The starting design was a 75-residue minibinder that laid two helices against its target, a LIM zinc-binding domain-containing protein from Nitrospirota.

Target sequence: MKSCYFCQETEELEDWVHPETGLRLFFCGDCFRTIVGVCAECGNILSRLDPIGVNEEGKRICYKCSAAHDMAEDDI

Starting design: MKKKKKKKSKKAEEKIEYLQEIFQRMIRQLRREFLRRLRQSKGEDEEEEERRYRRIIWAAFRIYRRLVREILRAA

The two are predicted to dock like this:
């Protein structure tokens, strides 16, 4: 059974195809309206309902990648 | 030429991965609850409810980042 990637709702799903990988996912209308893009670093789906960071190039990244920059903050 | 490796322990990395999983599950639960409320209210006050939800999520994210930094500092 197809279900929303974010909330697992099963009715009135929208098709979404990842622009880089071609992965087909399904979203309910409410979640579909929240999609703003994909993470520039890992390709994870970006929703305006999640924290969204910005990398050094000014591109949007998911919260996992944003937090990973804290982990990479180190001396040479 | 070799890339310098961080001195952080593998244990610290495992703790951070565990925190990430917890935060991810929390976001999913909060989003699910927000959507249920919005559907029950039939969309009334959607903008205000979304603003309240986003404030909660960003506050939780700031705490999560603080915990990550504390684990790295203690490593």
């Amino acid at each position: 059974m197809k279900s929303c990637y974010f909330c697992q709702e099963t009715e009135e799903l929208e098709d979404w195809v990842h622009p880089e990988t071609g992965l087909r996912l399904f979203f309910c209308g409410d979640c579909f309206r929240t999609i703003v893009g994909v993470c520039a670093e890992c390709g994870n789906i970006l929703s305006r309902l999640d924290p969204i960071g910005v990398n050094e190039e000014g591109k949007r990244i998911c919260y996992k990648c944003s937090a990973a920059h804290d982990m990479a903050e180190d001396d040479i | 030429m070799k890339k310098k490796k961080k001195k952080k322990s593998k244990k610290a990395e495992e703790k951070i991965e565990y925190l990430q999983e917890i935060f991810q599950r929390m976001i999913r639960q909060l989003r699910r609850e927000f959507l249920r409320r919005l559907r029950q209210s039939k969309g009334e006050d959607e903008e205000e409810e979304e603003r309240r939800y986003r404030r909660i999520i960003w506050a939780a994210f700031r705490i999560y980042r603080r915990l990550v930094r504390e684990i790295l500092r203690a490593a």

Both helices met the target's Leu49 and Tyr63, and the second also covered its Pro51. Salt bridges reached the target's Asp30, Arg33, Arg48, Asp50 and Asp70. All structures and binding effects here came from computer models, not measurements. Each trial edited the binder and was compared with the working design, the best one so far.

The first trial was R31F + F34Y, in the first helix. Arg31 had touched the target's Phe6 and Leu49 and paired with its Asp50, while Phe34 lay against Leu49. The variant was predicted to bind worse and could not be placed reliably on the target. Losing the salt bridge may have hurt, as may adding a hydroxyl beside a greasy leucine.

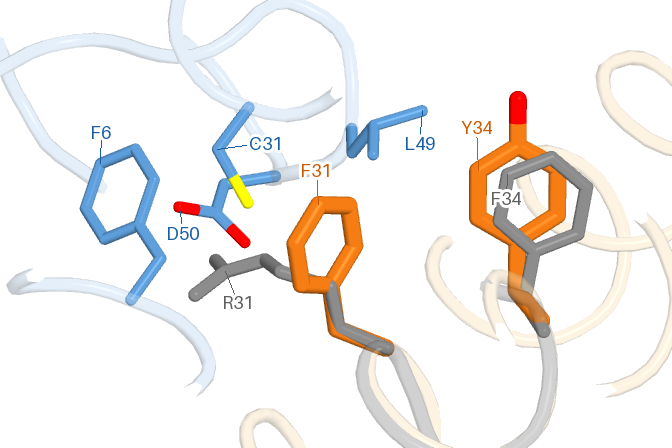
R31F + F34Y laid onto the earlier pose near the target's Leu49 and Asp50, with old side chains gray, new ones orange and target residues blue. Here and below, any dashes link polar atoms that lie close in one sampled model; only those that persist from model to model count as bonds in the text.

Q24K + R31Y replaced the same arginine along with Gln24, which rested on the target's Tyr63. Predicted binding was again worse, and the pose uncertain. Neither aromatic ring at position 31 could supply a positive charge for Asp50, a plausible shared cause, although neither was tested alone.

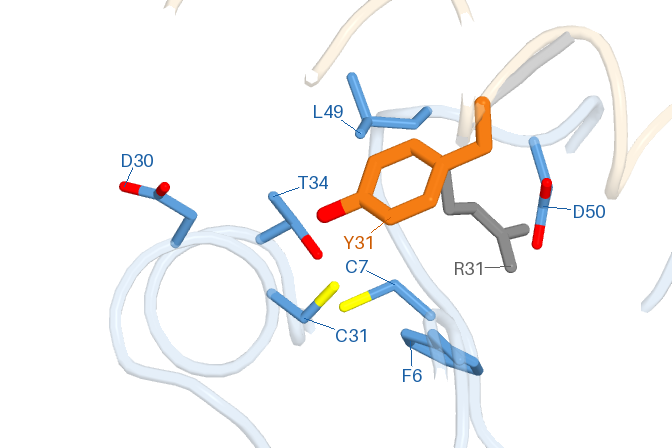
R31Y laid onto the earlier pose near the target's Phe6, Leu49 and Asp50.

In the second helix, Y53H + R54L changed residues that hydrogen-bonded to the target's backbone: Tyr53 at Leu49, whose side it also touched, and Arg54 at Arg48. This pair was predicted to bind far better and became the working design. His53 kept both of the tyrosine's interactions, while Leu54 traded the hydrogen bond for contact with Leu49. The binder's Phe23 also reached Pro51, and its Ile57 reached Asp50. More nonpolar cover for Leu49 and less positive charge near Arg48 could both have helped.

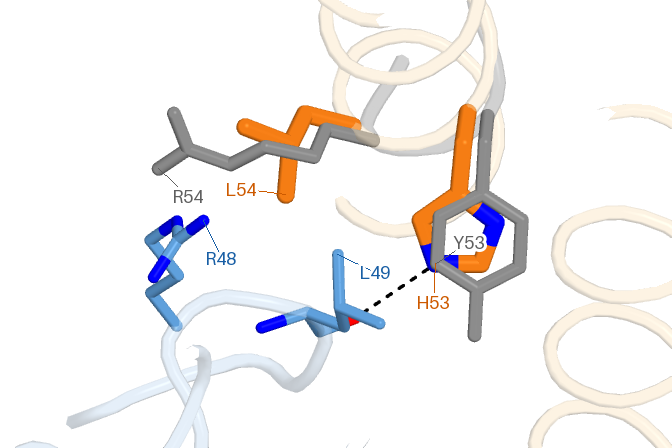
Y53H + R54L beside the target's Arg48 and Leu49.

Farther along that helix, Y64R + L72I altered a tyrosine lying on the target's Ala67 and a leucine touching its Asp70 and Met71. The variant was predicted to bind far worse, with no dependable pose. Putting a charge where a ring had covered a small nonpolar residue seemed the more disruptive change.

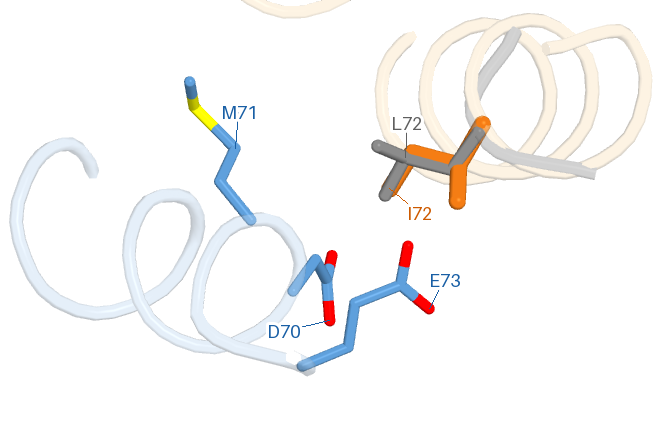
L72I laid onto the earlier pose near the target's Asp70 and Met71.

F61I + L72V shrank that leucine and replaced Phe61, which spanned the target's Pro51 and Tyr63. Predicted binding was far worse, and the model found no convincing placement. Isoleucine may have been too small to bridge the two rings, though the valine could also have contributed.

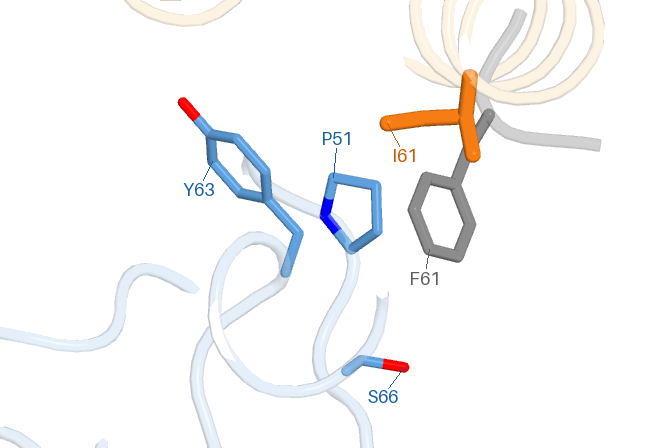
F61I with the target's Pro51, Tyr63 and Ser66.

I16F + L54Y put aromatic rings in place of Ile16, on the target's Met71, and Leu54, on its Leu49. The result was predicted to bind worse. Phe16 spread across Ala67, Ala68 and Met71, and other binder residues gained contacts nearby. Tyr54, however, found no lasting partner, and the binder's Glu50 lost its close fit against Arg48 and Leu49. Losses around Leu49 apparently outweighed the gains around Met71.

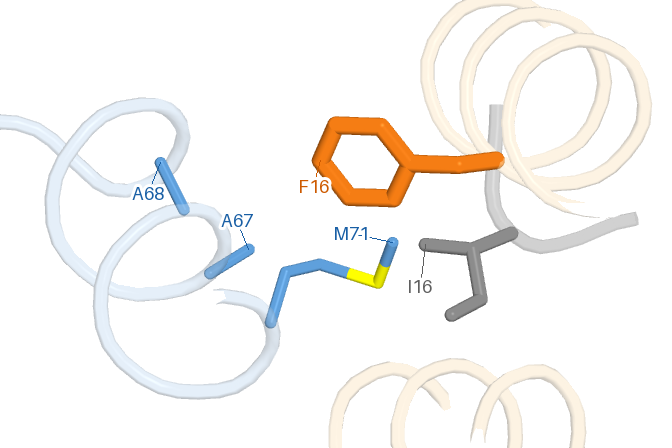
I16F with the target's Ala67, Ala68 and Met71.

E46Y + E50D changed two second-helix glutamates. Glu46 formed a salt bridge with the target's Arg33, and Glu50 formed one with Arg48 while also touching Leu49. The prediction was for far worse binding, without a trustworthy pose. Tyrosine removed one charge and aspartate shortened the reach of the other, so both bridges may have suffered.

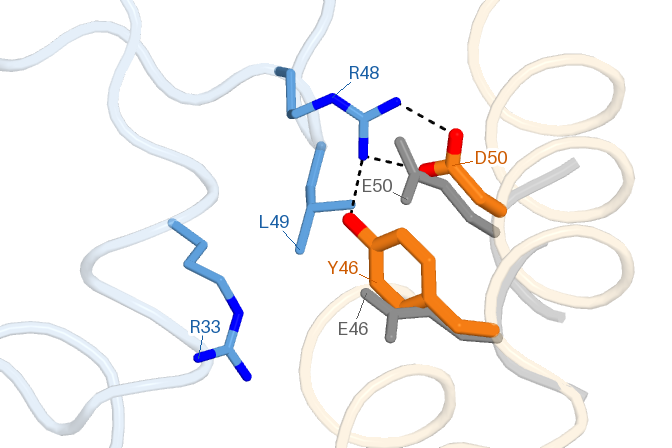
E46Y + E50D with the target's Arg33, Arg48 and Leu49.

K3F + I57V combined a loop lysine that had no regular target partner with a second-helix isoleucine lying on the target's Asp50 and Pro51. The variant was predicted to bind better, and both edits were carried forward. Val57 kept the same partners and Phe3 acquired none, while the binder's Phe23 lost Pro51 and its Ile27 lost Tyr63. These contacts did not explain the gain.

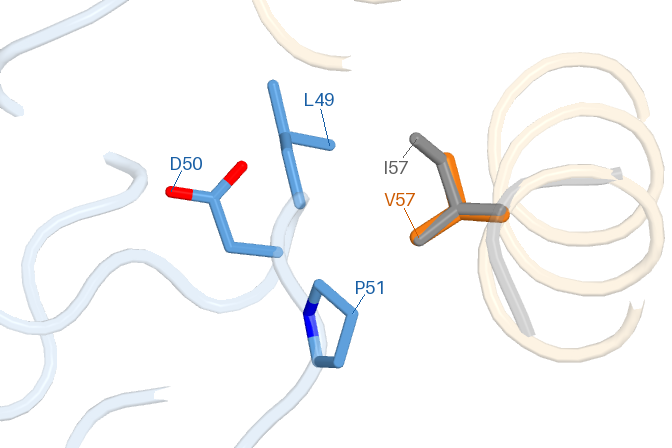
I57V with the target's Leu49, Asp50 and Pro51.

I16V + L35H edited the first helix, where Ile16 met the target's Met71 and Leu35 met its Cys7 and Asp30. Binding was predicted to be worse. Val16 fell out of contact, and His35 shifted to Asp30 and Cys31. The binder's Arg31 reached Cys31 and its Arg32 reached Cys7, but these additions perhaps could not repay the lost nonpolar contacts.

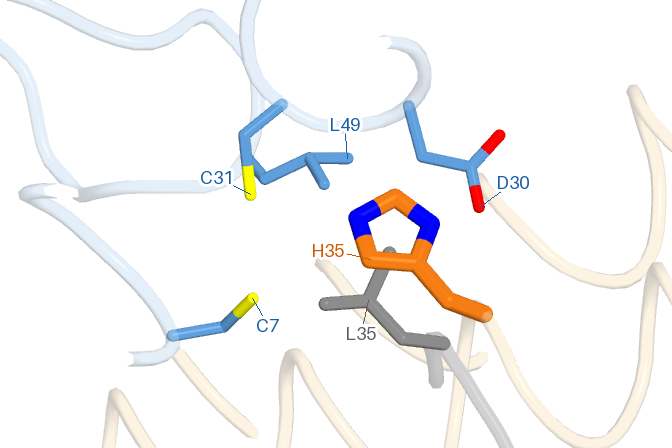
L35H with the target's Cys7, Asp30 and Cys31.

R32L + E44R changed Arg32 in the first helix and Glu44 in the connecting loop, neither of which consistently touched the target. The pair was predicted to bind better and joined the working design. Leu32 settled against the target's Cys7, the binder's Leu35 reached Cys31, and its Gln24 met Tyr63 and Lys64. Arg44 stayed clear of the interface. Nonpolar cover for the cysteines was the likelier benefit, although the loop's charge reversal may have mattered too.

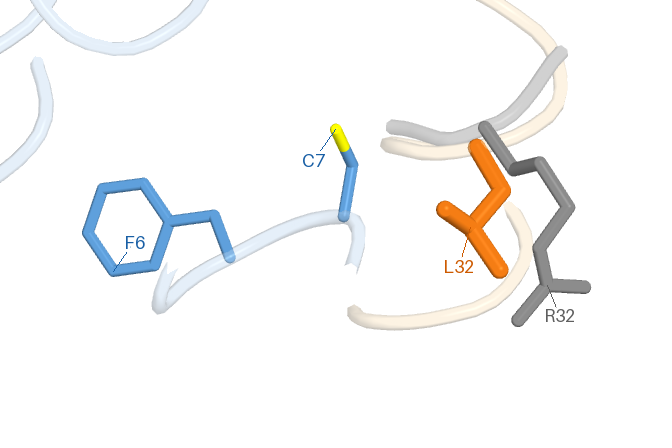
R32L beside the target's Phe6 and Cys7.

F34D + F61S replaced the phenylalanines that covered the target's Leu49 and its Pro51 and Tyr63, respectively. Far worse binding was predicted, and the pose became unreliable. Small polar side chains presumably left both hydrophobic patches poorly covered.

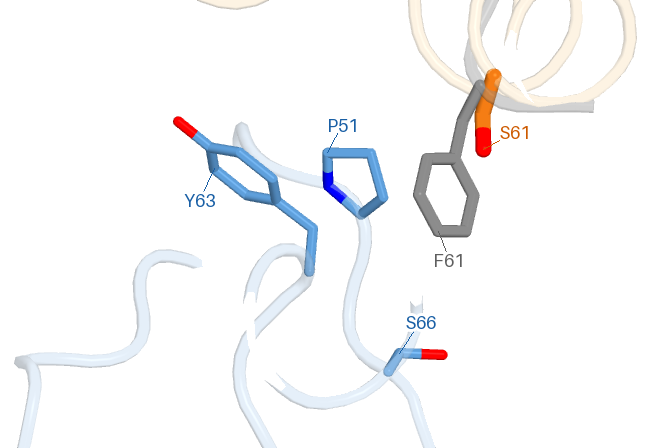
F61S laid onto the earlier pose near the target's Pro51 and Tyr63.

K6F + L72I changed a loop lysine away from the interface and the leucine on the target's Met71. This was predicted to bind about as well and was not kept. The binder's new Phe6 found no partner, while Ile72 still touched Met71. That tolerance pointed to Y64R as the main problem in the earlier pairing with L72I, though the working design had since changed.

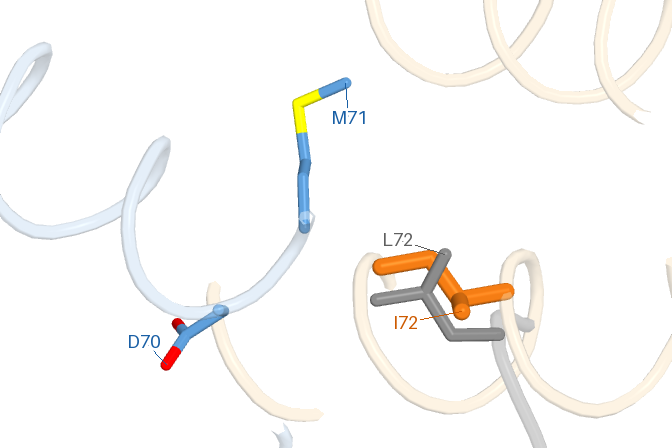
L72I with the target's Asp70 and Met71.

H53V + R69Y altered the histidine that touched and hydrogen-bonded to the target's Leu49, and an arginine paired with its Asp70. The variant was predicted to bind far worse and had no well-defined placement. Unlike tyrosine or histidine, valine has no side-chain group for that hydrogen bond, but the missing salt bridge could equally have been responsible.

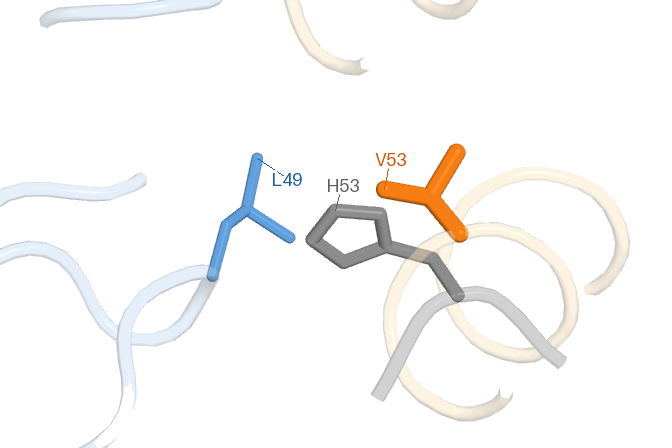
H53V beside the target's Leu49.

In the first helix, Q20F + Q24A replaced a glutamine that grazed the target's Lys64 and another that lay on Tyr63 and Lys64. Predicted binding was essentially unchanged, so the working design stayed. Phe20 covered both target residues while Ala24 only brushed Tyr63, suggesting that one position had taken over the other's job.

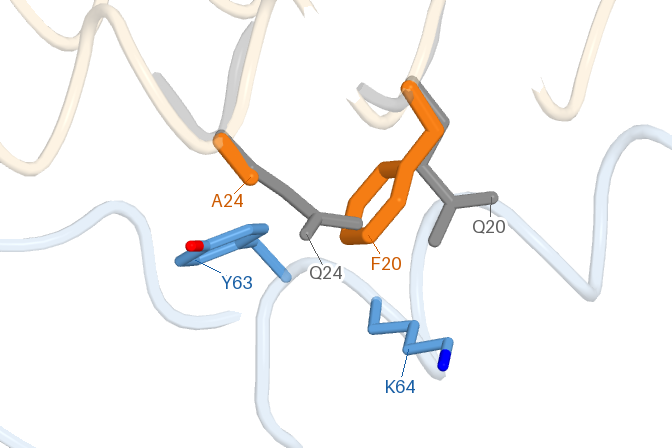
Q20F + Q24A with the target's Tyr63 and Lys64.

L32Y + L72Y enlarged the leucines on the target's Cys7 and Met71. This variant was predicted to bind worse. Tyr72 kept Met71, which the binder's Val68 also reached, but Tyr32 lost Cys7 and the binder's Gln24 left Tyr63 and Lys64. The ring at position 32 may have fitted less well than leucine.

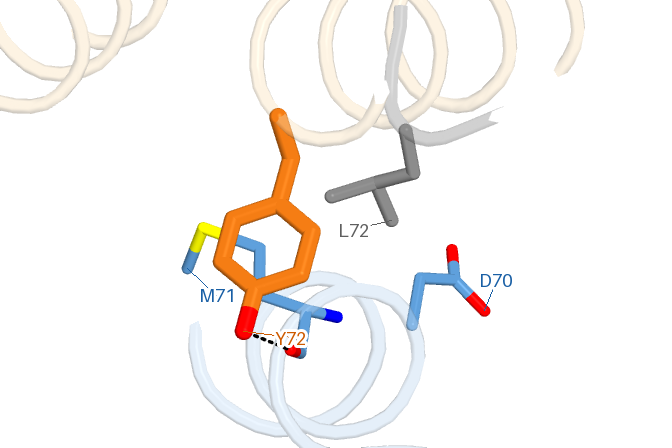
L72Y with the target's Asp70 and Met71.

F23L + R65K changed a first-helix ring on the target's Tyr63 and a second-helix arginine paired with its Asp70. The design was predicted to bind about the same, and neither edit was adopted. Leu23 still met Tyr63, while Lys65 made only glancing contact with Asp70. The binder's Arg69, also paired with Asp70, may have made the lost bridge dispensable.

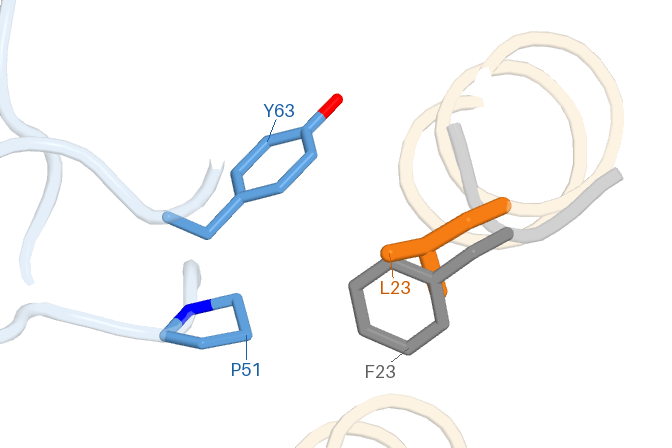
F23L with the target's Pro51 and Tyr63.

L32F + E46D revisited the leucine on the target's Cys7 and the glutamate paired with its Arg33. Worse binding was predicted. Neither replacement held on to the target: phenylalanine missed Cys7 as tyrosine had, and aspartate was probably too short for the salt bridge.

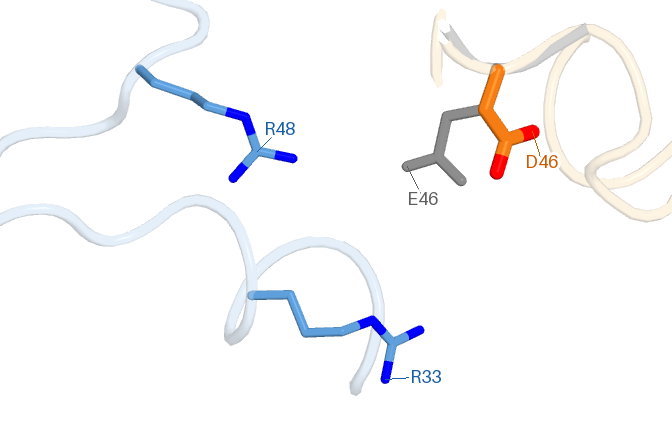
E46D with the target's Arg33 and Arg48.

F34M + L54I changed two residues that flanked the target's Leu49. Despite being chemically conservative, the pair was predicted to bind far worse. Met34 still touched Leu49, but Ile54 left it and only skimmed Arg48. The binder's Arg31 gained Leu49, and its Leu35 traded Cys7 for Asp30. Side-chain shape, beyond hydrophobicity alone, seemed to matter here.

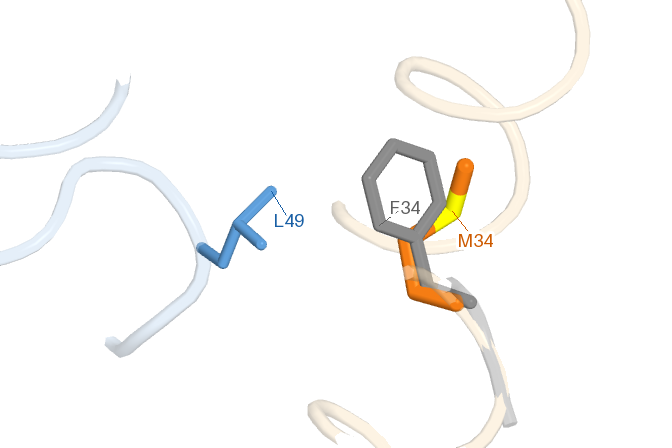
F34M beside the target's Leu49.

The best design overall carried K3F + R32L + E44R + Y53H + R54L + I57V. It was predicted to bind far better than the start, with a confidently modelled interface.

Final design: MKFKKKKKSKKAEEKIEYLQEIFQRMIRQLRLEFLRRLRQSKGRDEEEEERRHLRIVWAAFRIYRRLVREILRAA

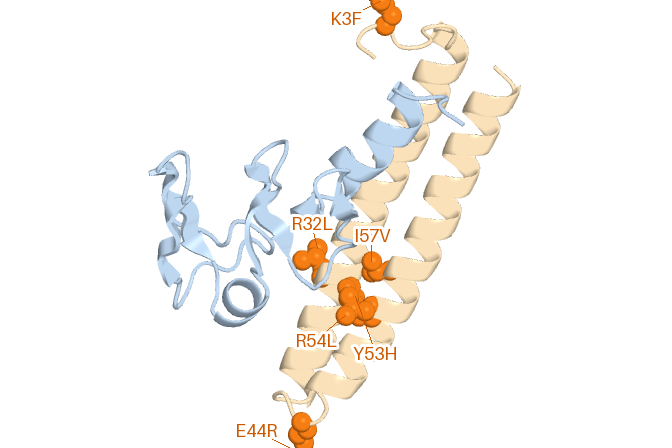
The final complex, with the target pale blue, the binder pale orange and side chains that differ from the start as orange spheres.

Because the edits came in pairs, the lessons for single positions remained inferences. The predictions favored a close fit around the target's Leu49, built from the binder's Phe34, Leu54 and a side chain such as His53 that could hydrogen-bond to the backbone. They also favored Val57 and Phe61 over the target's Pro51, with that phenylalanine extending to Tyr63. Tyr64 suited the target's Ala67, Ile16 its Met71, and leucines at 32 and 35 its Cys7.

Around these patches, the predictions favored keeping long, complementary charges: the binder's Arg31 for Asp50, Glu46 for Arg33, Glu50 for Arg48 and Arg69 for Asp70. Binder positions 20, 23, 24 and 65 looked more forgiving, as did isoleucine at 72. The changes to avoid, by these predictions, were aromatic rings at 31, 32 or 54, isoleucine at 54, shortened glutamates, and replacements for the rings at 34, 61 and 64.